Designing a minibinder against a Hahella ABM domain protein

The target is an ABM domain-containing protein from Hahella.

Target sequence: MSQIVELVTFKLLPSADKGAFAQASEGVNAFVRDREGFLYRSLCENPKENSWTDIVYWRDMDAAKQAGEMFMTSELTRGFMSYIDPTSVTMRHLQVANDSGCSTTA

Starting binder: NEEIKKSFKKLYKKVKKMIKNGDDDEYILFEIQFFLAKLIFKLEKEGKDPDEVIEELMESEDFNEEFKEFLEKAKEKVEKQ

A model of the two together, with the target as the first chain:
Amino acid sequence: MSQIVELVTFKLLPSADKGAFAQASEGVNAFVRDREGFLYRSLCENPKENSWTDIVYWRDMDAAKQAGEMFMTSELTRGFMSYIDPTSVTMRHLQVANDSGCSTTA
Amino acid sequence: NEEIKKSFKKLYKKVKKMIKNGDDDEYILFEIQFFLAKLIFKLEKEGKDPDEVIEELMESEDFNEEFKEFLEKAKEKVEKQ
């Protein structure tokens, strides 16, 4: 069974404050820590394209799918979602084929 | 209202493109679920019934049957939580 990367790319609403958005991301951290099969999360900004990518590692596809559905209605994630242009969101699941096995300090 | 209607038309356009591109149903459903989750939360904060608003839009706009099927599946998934 291979690890799954959930790769979610999106843009913020024009009115969104980036600082507040980054703070709201702490709710997502709390949410994913409670999910079965959660491994790692990194929220990344791409300033050149004015976009963001949320990168989440899951133990398997079932974990990713269950977490994704629970994400949509969690009280912990509502603030984070409020900043996002909902029609800009693109999600993909990637199968991890190889990794270093070393912990990466962010 | 007009902003919700505009947003739904934007979603419809994007979903049609995803279907044409052969995107997996899982990705299409995620798009719609994310959109609906935000909309439902907003409408509930405004004291509105999300089911009524969504049904009115679906009956008043010319959305094709394939989109309606995806929307219903996505709505069911969001509401079961």
């Amino acid at each position: 069974m291979s690890q799954i990367v959930e790769l979610v790319t999106f843009k913020l609403l024009p009115s969104a404050d980036k600082g507040a958005f980054a703070q709201a991301s702490e709710g997502v951290n709390a949410f994913v820590r409670d999910r079965e099969g959660f491994l790692y999360r990194s929220l990344c900004e791409n300033p050149k394209e004015n976009s963001w990518t949320d990168i989440v590692y899951w133990r398997d596809m079932d974990a990713a799918k269950q977490a994704g559905e629970m994400f949509m209605t969690s009280e912990l994630t509502r603030g984070f979602m409020s900043y996002i242009d909902p029609t800009s969101v693109t999600m993909r699941h990637l199968q991890v084929a190889n990794d270093s096995g070393c912990s990466t300090t962010a | 209202n007009e902003e919700i209607k505009k947003s739904f038309k934007k979603l419809y356009k994007k979903v049609k493109k995803m279907i044409k591109n052969g995107d997996d149903d899982e990705y299409i459903l995620f798009e719609i679920q994310f959109f609906l989750a935000k909309l439902i939360f907003k409408l509930e904060k405004e004291g509105k019934d999300p089911d009524e608003v969504i049904e009115e839009l679906m009956e008043s706009e010319d959305f094709n049957e394939e989109f309606k099927e995806f929307l219903e599946k996505a709505k069911e998934k969001v509401e079961k939580q």

All structures and binding changes here are computed predictions, not measurements.

1. What does Y27D do in the binder's second helix? Result: a large predicted loss. Tyr27 packs against the target's Met91 and Arg92 and hydrogen-bonds to its His93 backbone, whereas the shorter aspartate only grazes this strand. Binder Asp23 also loses its salt bridge to Arg92, so the replacement seems to loosen the neighborhood in this background. The parent sequence, meaning the best design so far, remains the starting binder.

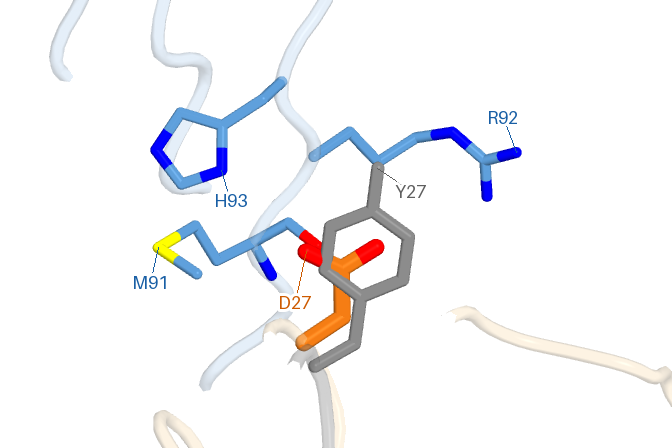
Y27D beside target Met91, Arg92 and His93, with the old side chain gray, the new one orange and target residues blue. Only one of the repeated predictions is pictured each time, with dashes for its possible hydrogen bonds; the discussion ignores those that don't recur across predictions.

2. How do E26R, Y27E and F34L fare together? Result: predicted binding is sharply reduced. The replacements reverse a charge beside target His93 and remove two aromatic rings, including Phe34, which rests on the target's Met72, Met81, Ile84, Pro86 and Val89. The variant cannot be placed reliably, and no single replacement can be blamed.

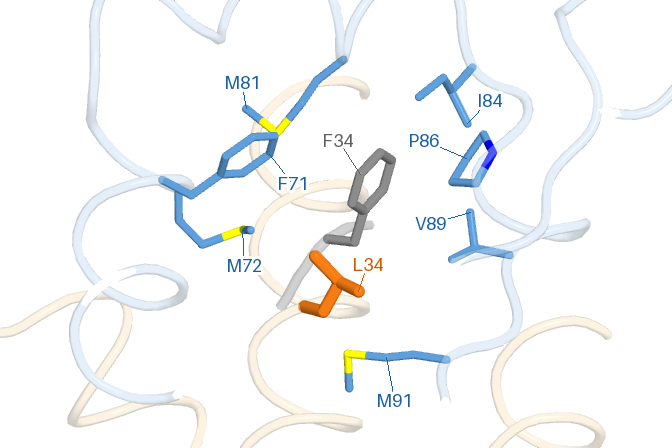
F34L among target Phe71, Met72, Met81, Ile84, Pro86, Val89 and Met91.

3. What about D23G, A37D and K77R? Result: the set is predicted to diminish binding greatly. Gly23 gives up the salt bridge to target Arg92, Asp37 puts a charge against the nonpolar target Met72, and Arg77 touches target Glu69 without the lysine's salt bridge. The binder shifts, its Asp24 finding target His93 while its Lys10 leaves target Asp85 and Thr87. Any of the replacements could contribute.

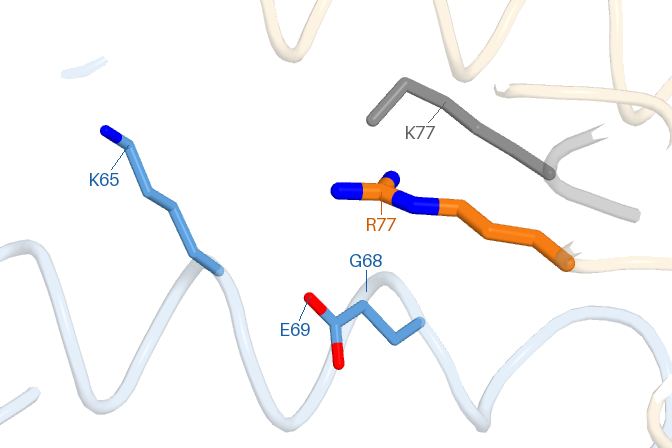
K77R near target Lys65, Gly68 and Glu69.

4. What happens with A37Y, midway along the second helix? Result: a large predicted loss. Alanine sits against target Met72, and tyrosine keeps that contact while also reaching target Thr73. Touching more of the target does not help here, perhaps because the ring crowds a spot where a methyl group fits closely.

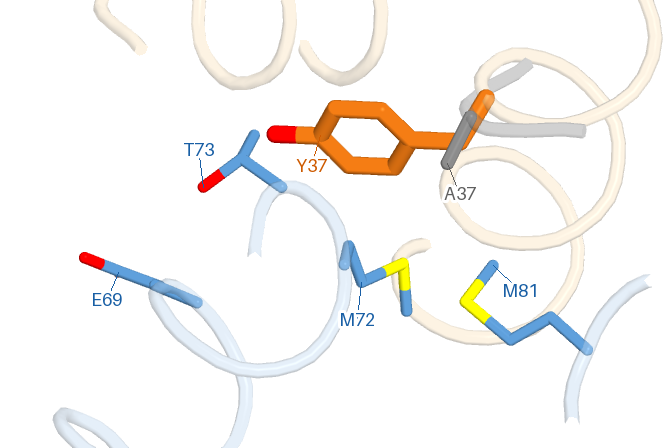
A37Y with target Glu69, Met72, Thr73 and Met81.

5. How does the binder respond to E26N? Result: predicted binding is greatly reduced. Glu26 hydrogen-bonds to target His93, while the shorter, neutral asparagine finds no lasting partner. Farther along the helix, binder Lys38 loses its bond to the target's Met81 backbone. The negative charge may be what this position needs.

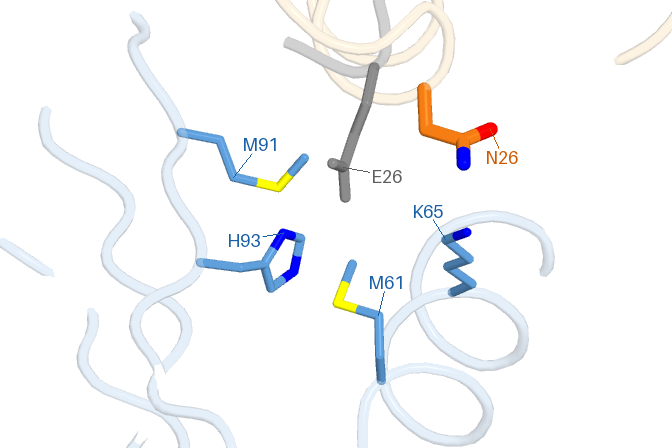
E26N near target Met61, Lys65, Met91 and His93.

6. What comes of K10Y, F30D and Q81L? Result: a large predicted loss, with no trustworthy bound structure. In the parent sequence, Lys10 pairs with target Asp85, Gln81 touches target Glu69 and Thr73, and Phe30 covers target Met72, Val89 and Met91. Burying aspartate in that greasy patch is a plausible cost, though this round cannot isolate it.

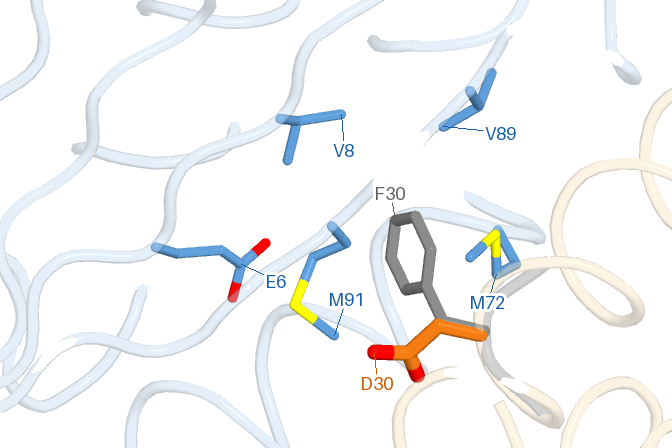
F30D, laid onto the parent's pose, with target Glu6, Val8, Met72, Val89 and Met91.

7. What is the effect of F41Y, late in the second helix? Result: a predicted gain. Both rings pack against target Arg78, a reasonable partner for an aromatic face. The added hydroxyl may suit these polar surroundings, but no new contact explains the improvement. F41Y joins the parent sequence.

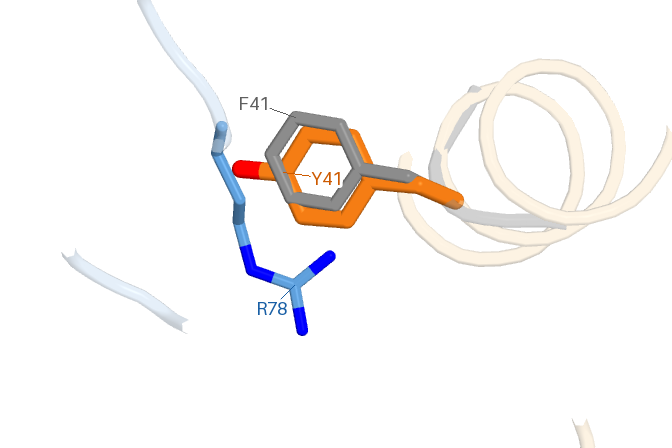
F41Y beside target Arg78.

8. How does A37M fare? Result: it is predicted to diminish binding sharply. Like tyrosine, methionine reaches beyond target Met72 to Thr73. Meanwhile binder Phe30 loses touch with target Val8, and binder Gln33 with Met72. Even a flexible side chain seems to wedge the helix away, so Ala37 stays.

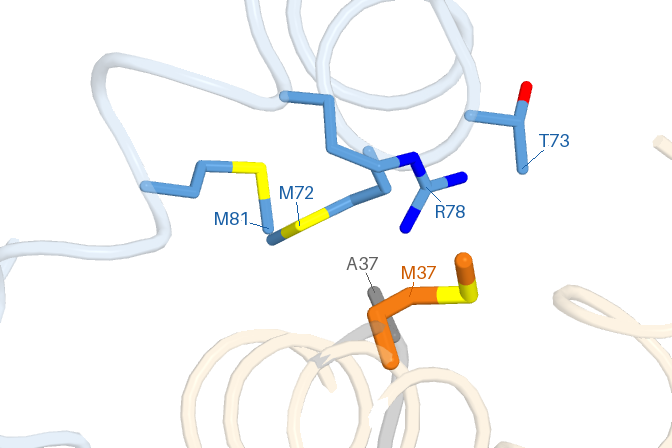
A37M with target Met72, Thr73, Arg78 and Met81.

9. What do K10N, E26N and F35L do together? Result: predicted binding is much reduced, and the binder's placement is uncertain. The replacements alter the residues that meet the target's Asp85 and Thr87, its His93, and its Pro86 and Thr87, respectively. E26N was costly alone, so this says little about the other two.

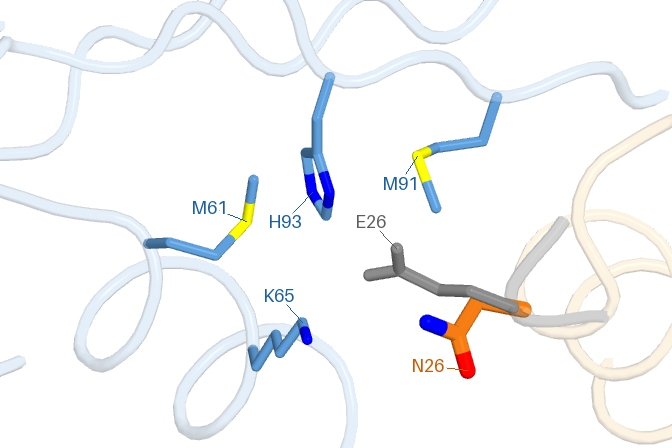
E26N, laid onto the parent's pose, near target Met61, Lys65, Met91 and His93.

10. And K14D, E26Q and E31M? Result: a large predicted loss, again without a dependable structure. Lys14, in the first helix, normally bonds to the backbone of target Thr87 and Val89, and aspartate cannot donate such bonds. Gln26 drops a negative charge, and Met31 cannot copy the glutamate's bond to the target's Thr90 backbone. Their separate costs are unknown.

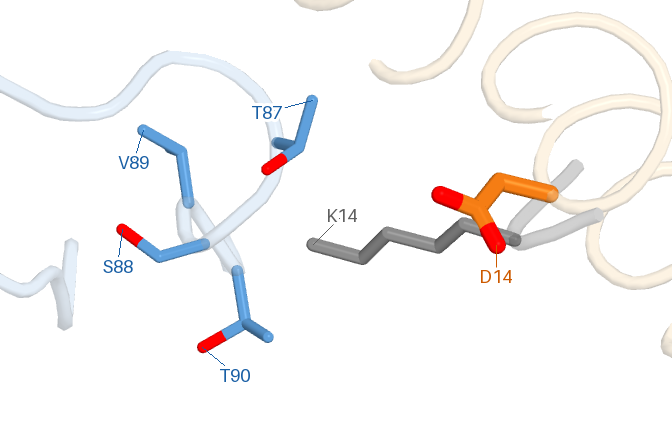
K14D near target Thr87, Ser88, Val89 and Thr90.

11. What follows from E31P, F35Y and Y41R? Result: the trio is predicted to boost binding. Pro31 trades the bond to target Thr90 for packing on target Val89, even though proline often strains a helix. Tyr35 keeps the ring against target Pro86 and Thr87. Arg41 still packs on target Arg78 despite their like charges, and adds hydrogen bonds to the backbone of target Met72 and Ser74.

Elsewhere, binder Lys14 gains a bond to the target's Ser88 backbone, and binder Glu26 forms a salt bridge with target Lys65. The credit cannot be divided among the replacements, and all three enter the parent sequence.

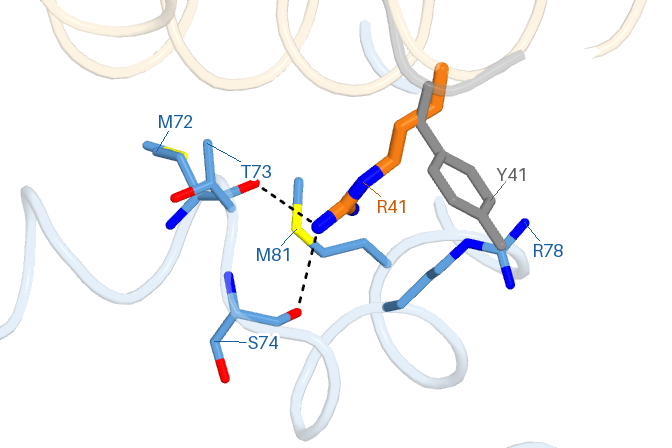
Y41R with target Met72, Thr73, Ser74, Arg78 and Met81.

12. What does K38S do? Result: predicted binding is essentially unchanged. Lys38 bonds to the backbone of target Met81, Ser82 and Ile84 and packs on Met81 and Pro86, while serine keeps only the Pro86 contact. Those bonds may be worth little more than the ones lysine could make with water. A tie is not carried forward, so Lys38 stays.

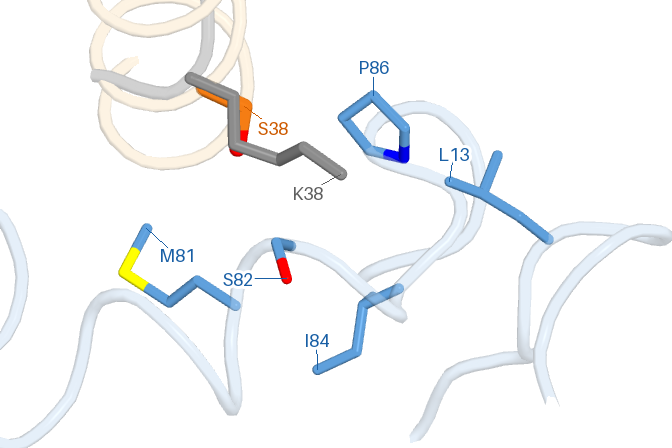
K38S near target Leu13, Met81, Ser82, Ile84 and Pro86.

13. How do Y27D, K38S and A74G fare as a set? Result: no appreciable predicted change. Unlike in round 1, Asp27 stays against target Met91 and Arg92 and bonds to both the backbone and side chain of target His93, which binder Glu26 releases. Ser38 keeps only target Pro86, and position 74 has no stable target contact either way. Tyr27 is therefore replaceable in some settings, though the new parent sequence and the accompanying replacements could each explain the difference.

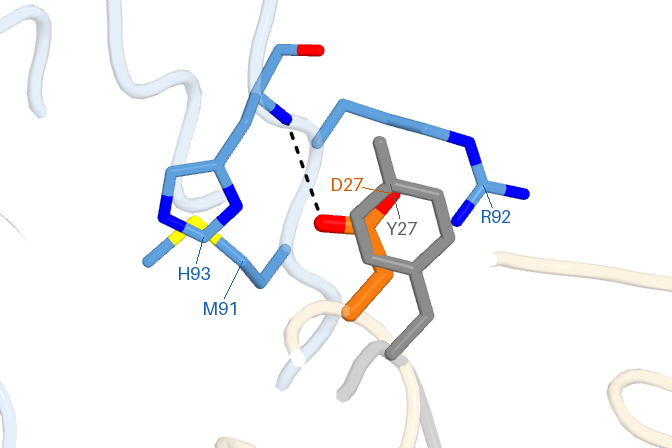
Y27D beside target Met91, Arg92 and His93.

14. What about K14T, Y35E and K38L? Result: a large predicted loss. Thr14 only brushes target Thr87, forfeiting lysine's bonds to that loop's backbone. Glu35 keeps target Pro86 but loses Thr87, and Leu38 packs on target Met81 and Pro86 without hydrogen bonding. Since K38S shed the same bonds harmlessly, positions 14 and 35 are likelier causes, though leucine's shape could also matter.

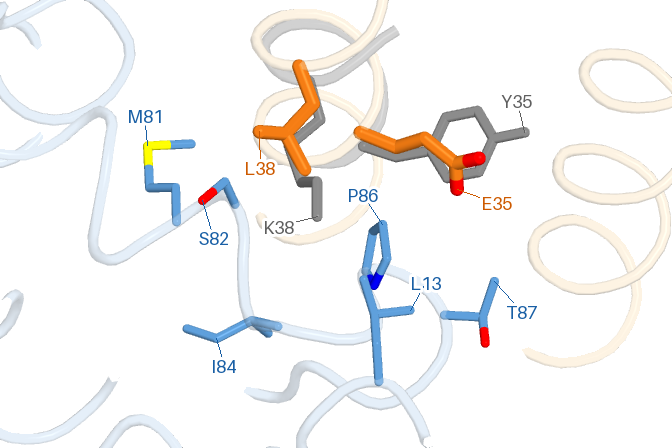
K38L and Y35E with target Leu13, Met81, Ser82, Ile84, Pro86 and Thr87.

15. What happens with F30L? Result: predicted binding is greatly reduced. Leucine still touches target Met72, Val89 and Met91 but misses target Val8, which the ring reaches. The salt bridge from binder Glu26 to target Lys65 disappears, as does binder Tyr35's contact with target Thr87. This patch seems to need phenylalanine's size and shape as well as its nonpolar character.

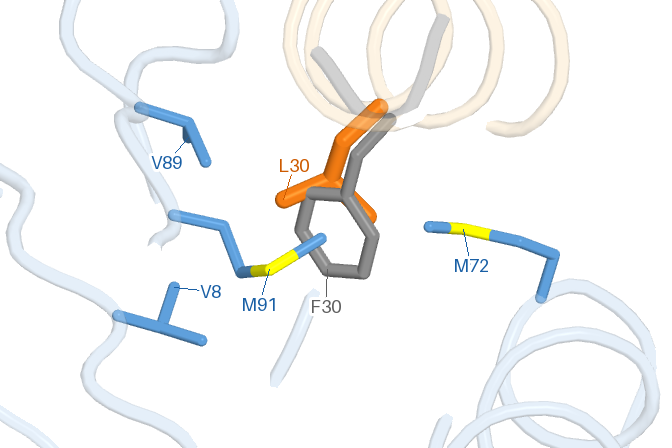
F30L among target Val8, Met72, Val89 and Met91.

16. How do E26D, Y27D and K38S combine? Result: predicted binding is about unchanged. Asp26 gives up target His93 but keeps the salt bridge to target Lys65 and touches target Met61. Asp27 bonds to His93 and pairs with target Arg92, while Ser38 again holds only target Pro86. Set against E26N, this suggests that charge matters more than length at position 26, although the backgrounds differ.

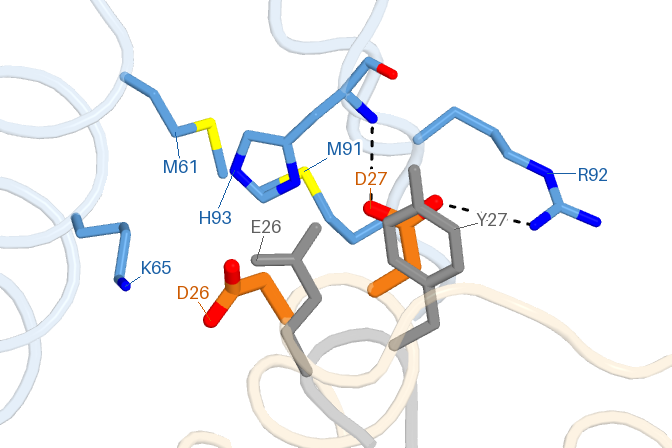
Y27D and E26D with target Met61, Lys65, Met91, Arg92 and His93.

17. What does D23N do in the loop before the second helix? Result: neither a clear predicted gain nor a loss. The salt bridge to target Arg92 becomes a neutral hydrogen bond, which appears to be enough here. Binder Lys14 loses its bond to target Ser88, as in several other ties, with no evident penalty.

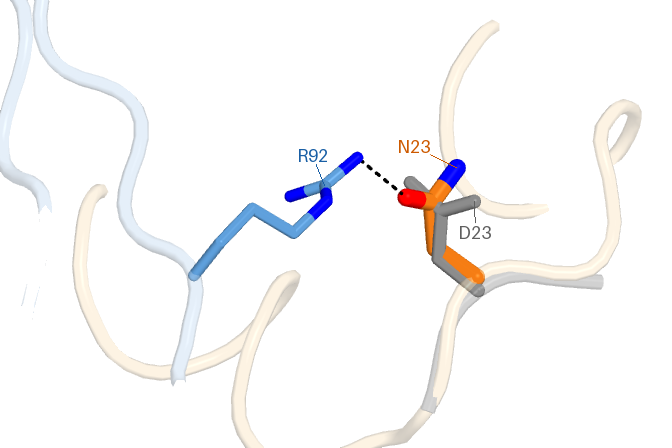
D23N beside target Arg92.

18. What is the effect of Q33R? Result: predicted binding is practically unchanged. Arginine keeps glutamine's packing on target Met72 and adds hydrogen bonds to the backbone of target Gly68 and Glu69. These may only repay the cost of restraining a long, well-hydrated side chain, and the parent sequence keeps Gln33.

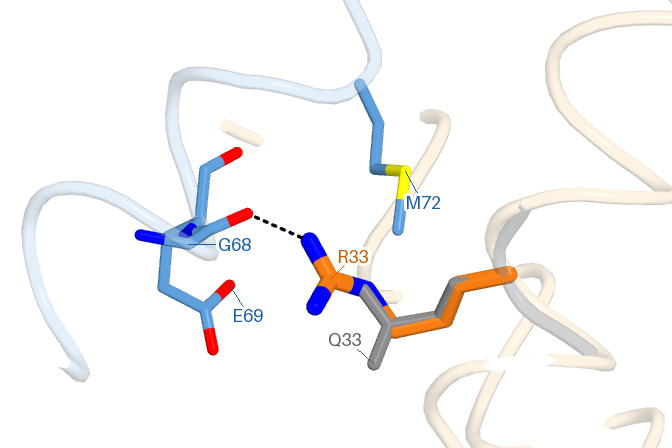
Q33R with target Gly68, Glu69 and Met72.

The best design overall comes from round 11. It carries E31P, F35Y and F41R relative to the start, has a confidently modelled interface, and is predicted to bind better than the starting binder.

Final binder: NEEIKKSFKKLYKKVKKMIKNGDDDEYILFPIQFYLAKLIRKLEKEGKDPDEVIEELMESEDFNEEFKEFLEKAKEKVEKQ

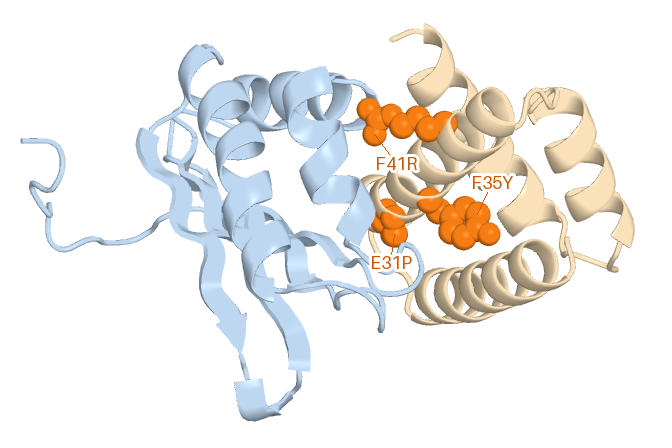
The final complex, with the target pale blue, the binder pale orange and side chains that differ from the start as orange spheres.

So what does this target want? The predictions favor a helix laid across its nonpolar patch of Val8, Met72, Met81, Ile84, Pro86, Val89 and Met91. Binder Phe30 and Phe34 cover that patch, with direct evidence for keeping the ring at 30, while 34 was only changed in combination. Binder position 37 does best as a small alanine against target Met72.

Around this core, the predictions favor an acidic binder residue at 26, near target Lys65 and His93, and probably Lys14 against the target's backbone from Thr87 to Val89. Binder Pro31, Tyr35 and Arg41 are favored as a set, and tyrosine also beats phenylalanine at 41. There is more freedom in the binder at 23, 33 and 38, which accept asparagine, arginine and serine respectively. At 27, tyrosine is the safer choice, since aspartate is tolerated only in some backgrounds.

The changes to avoid are bulk at 37, a smaller side chain at 30 and loss of the negative charge at 26. An added contact does not guarantee a predicted gain, and a lost one does not always bring a predicted loss.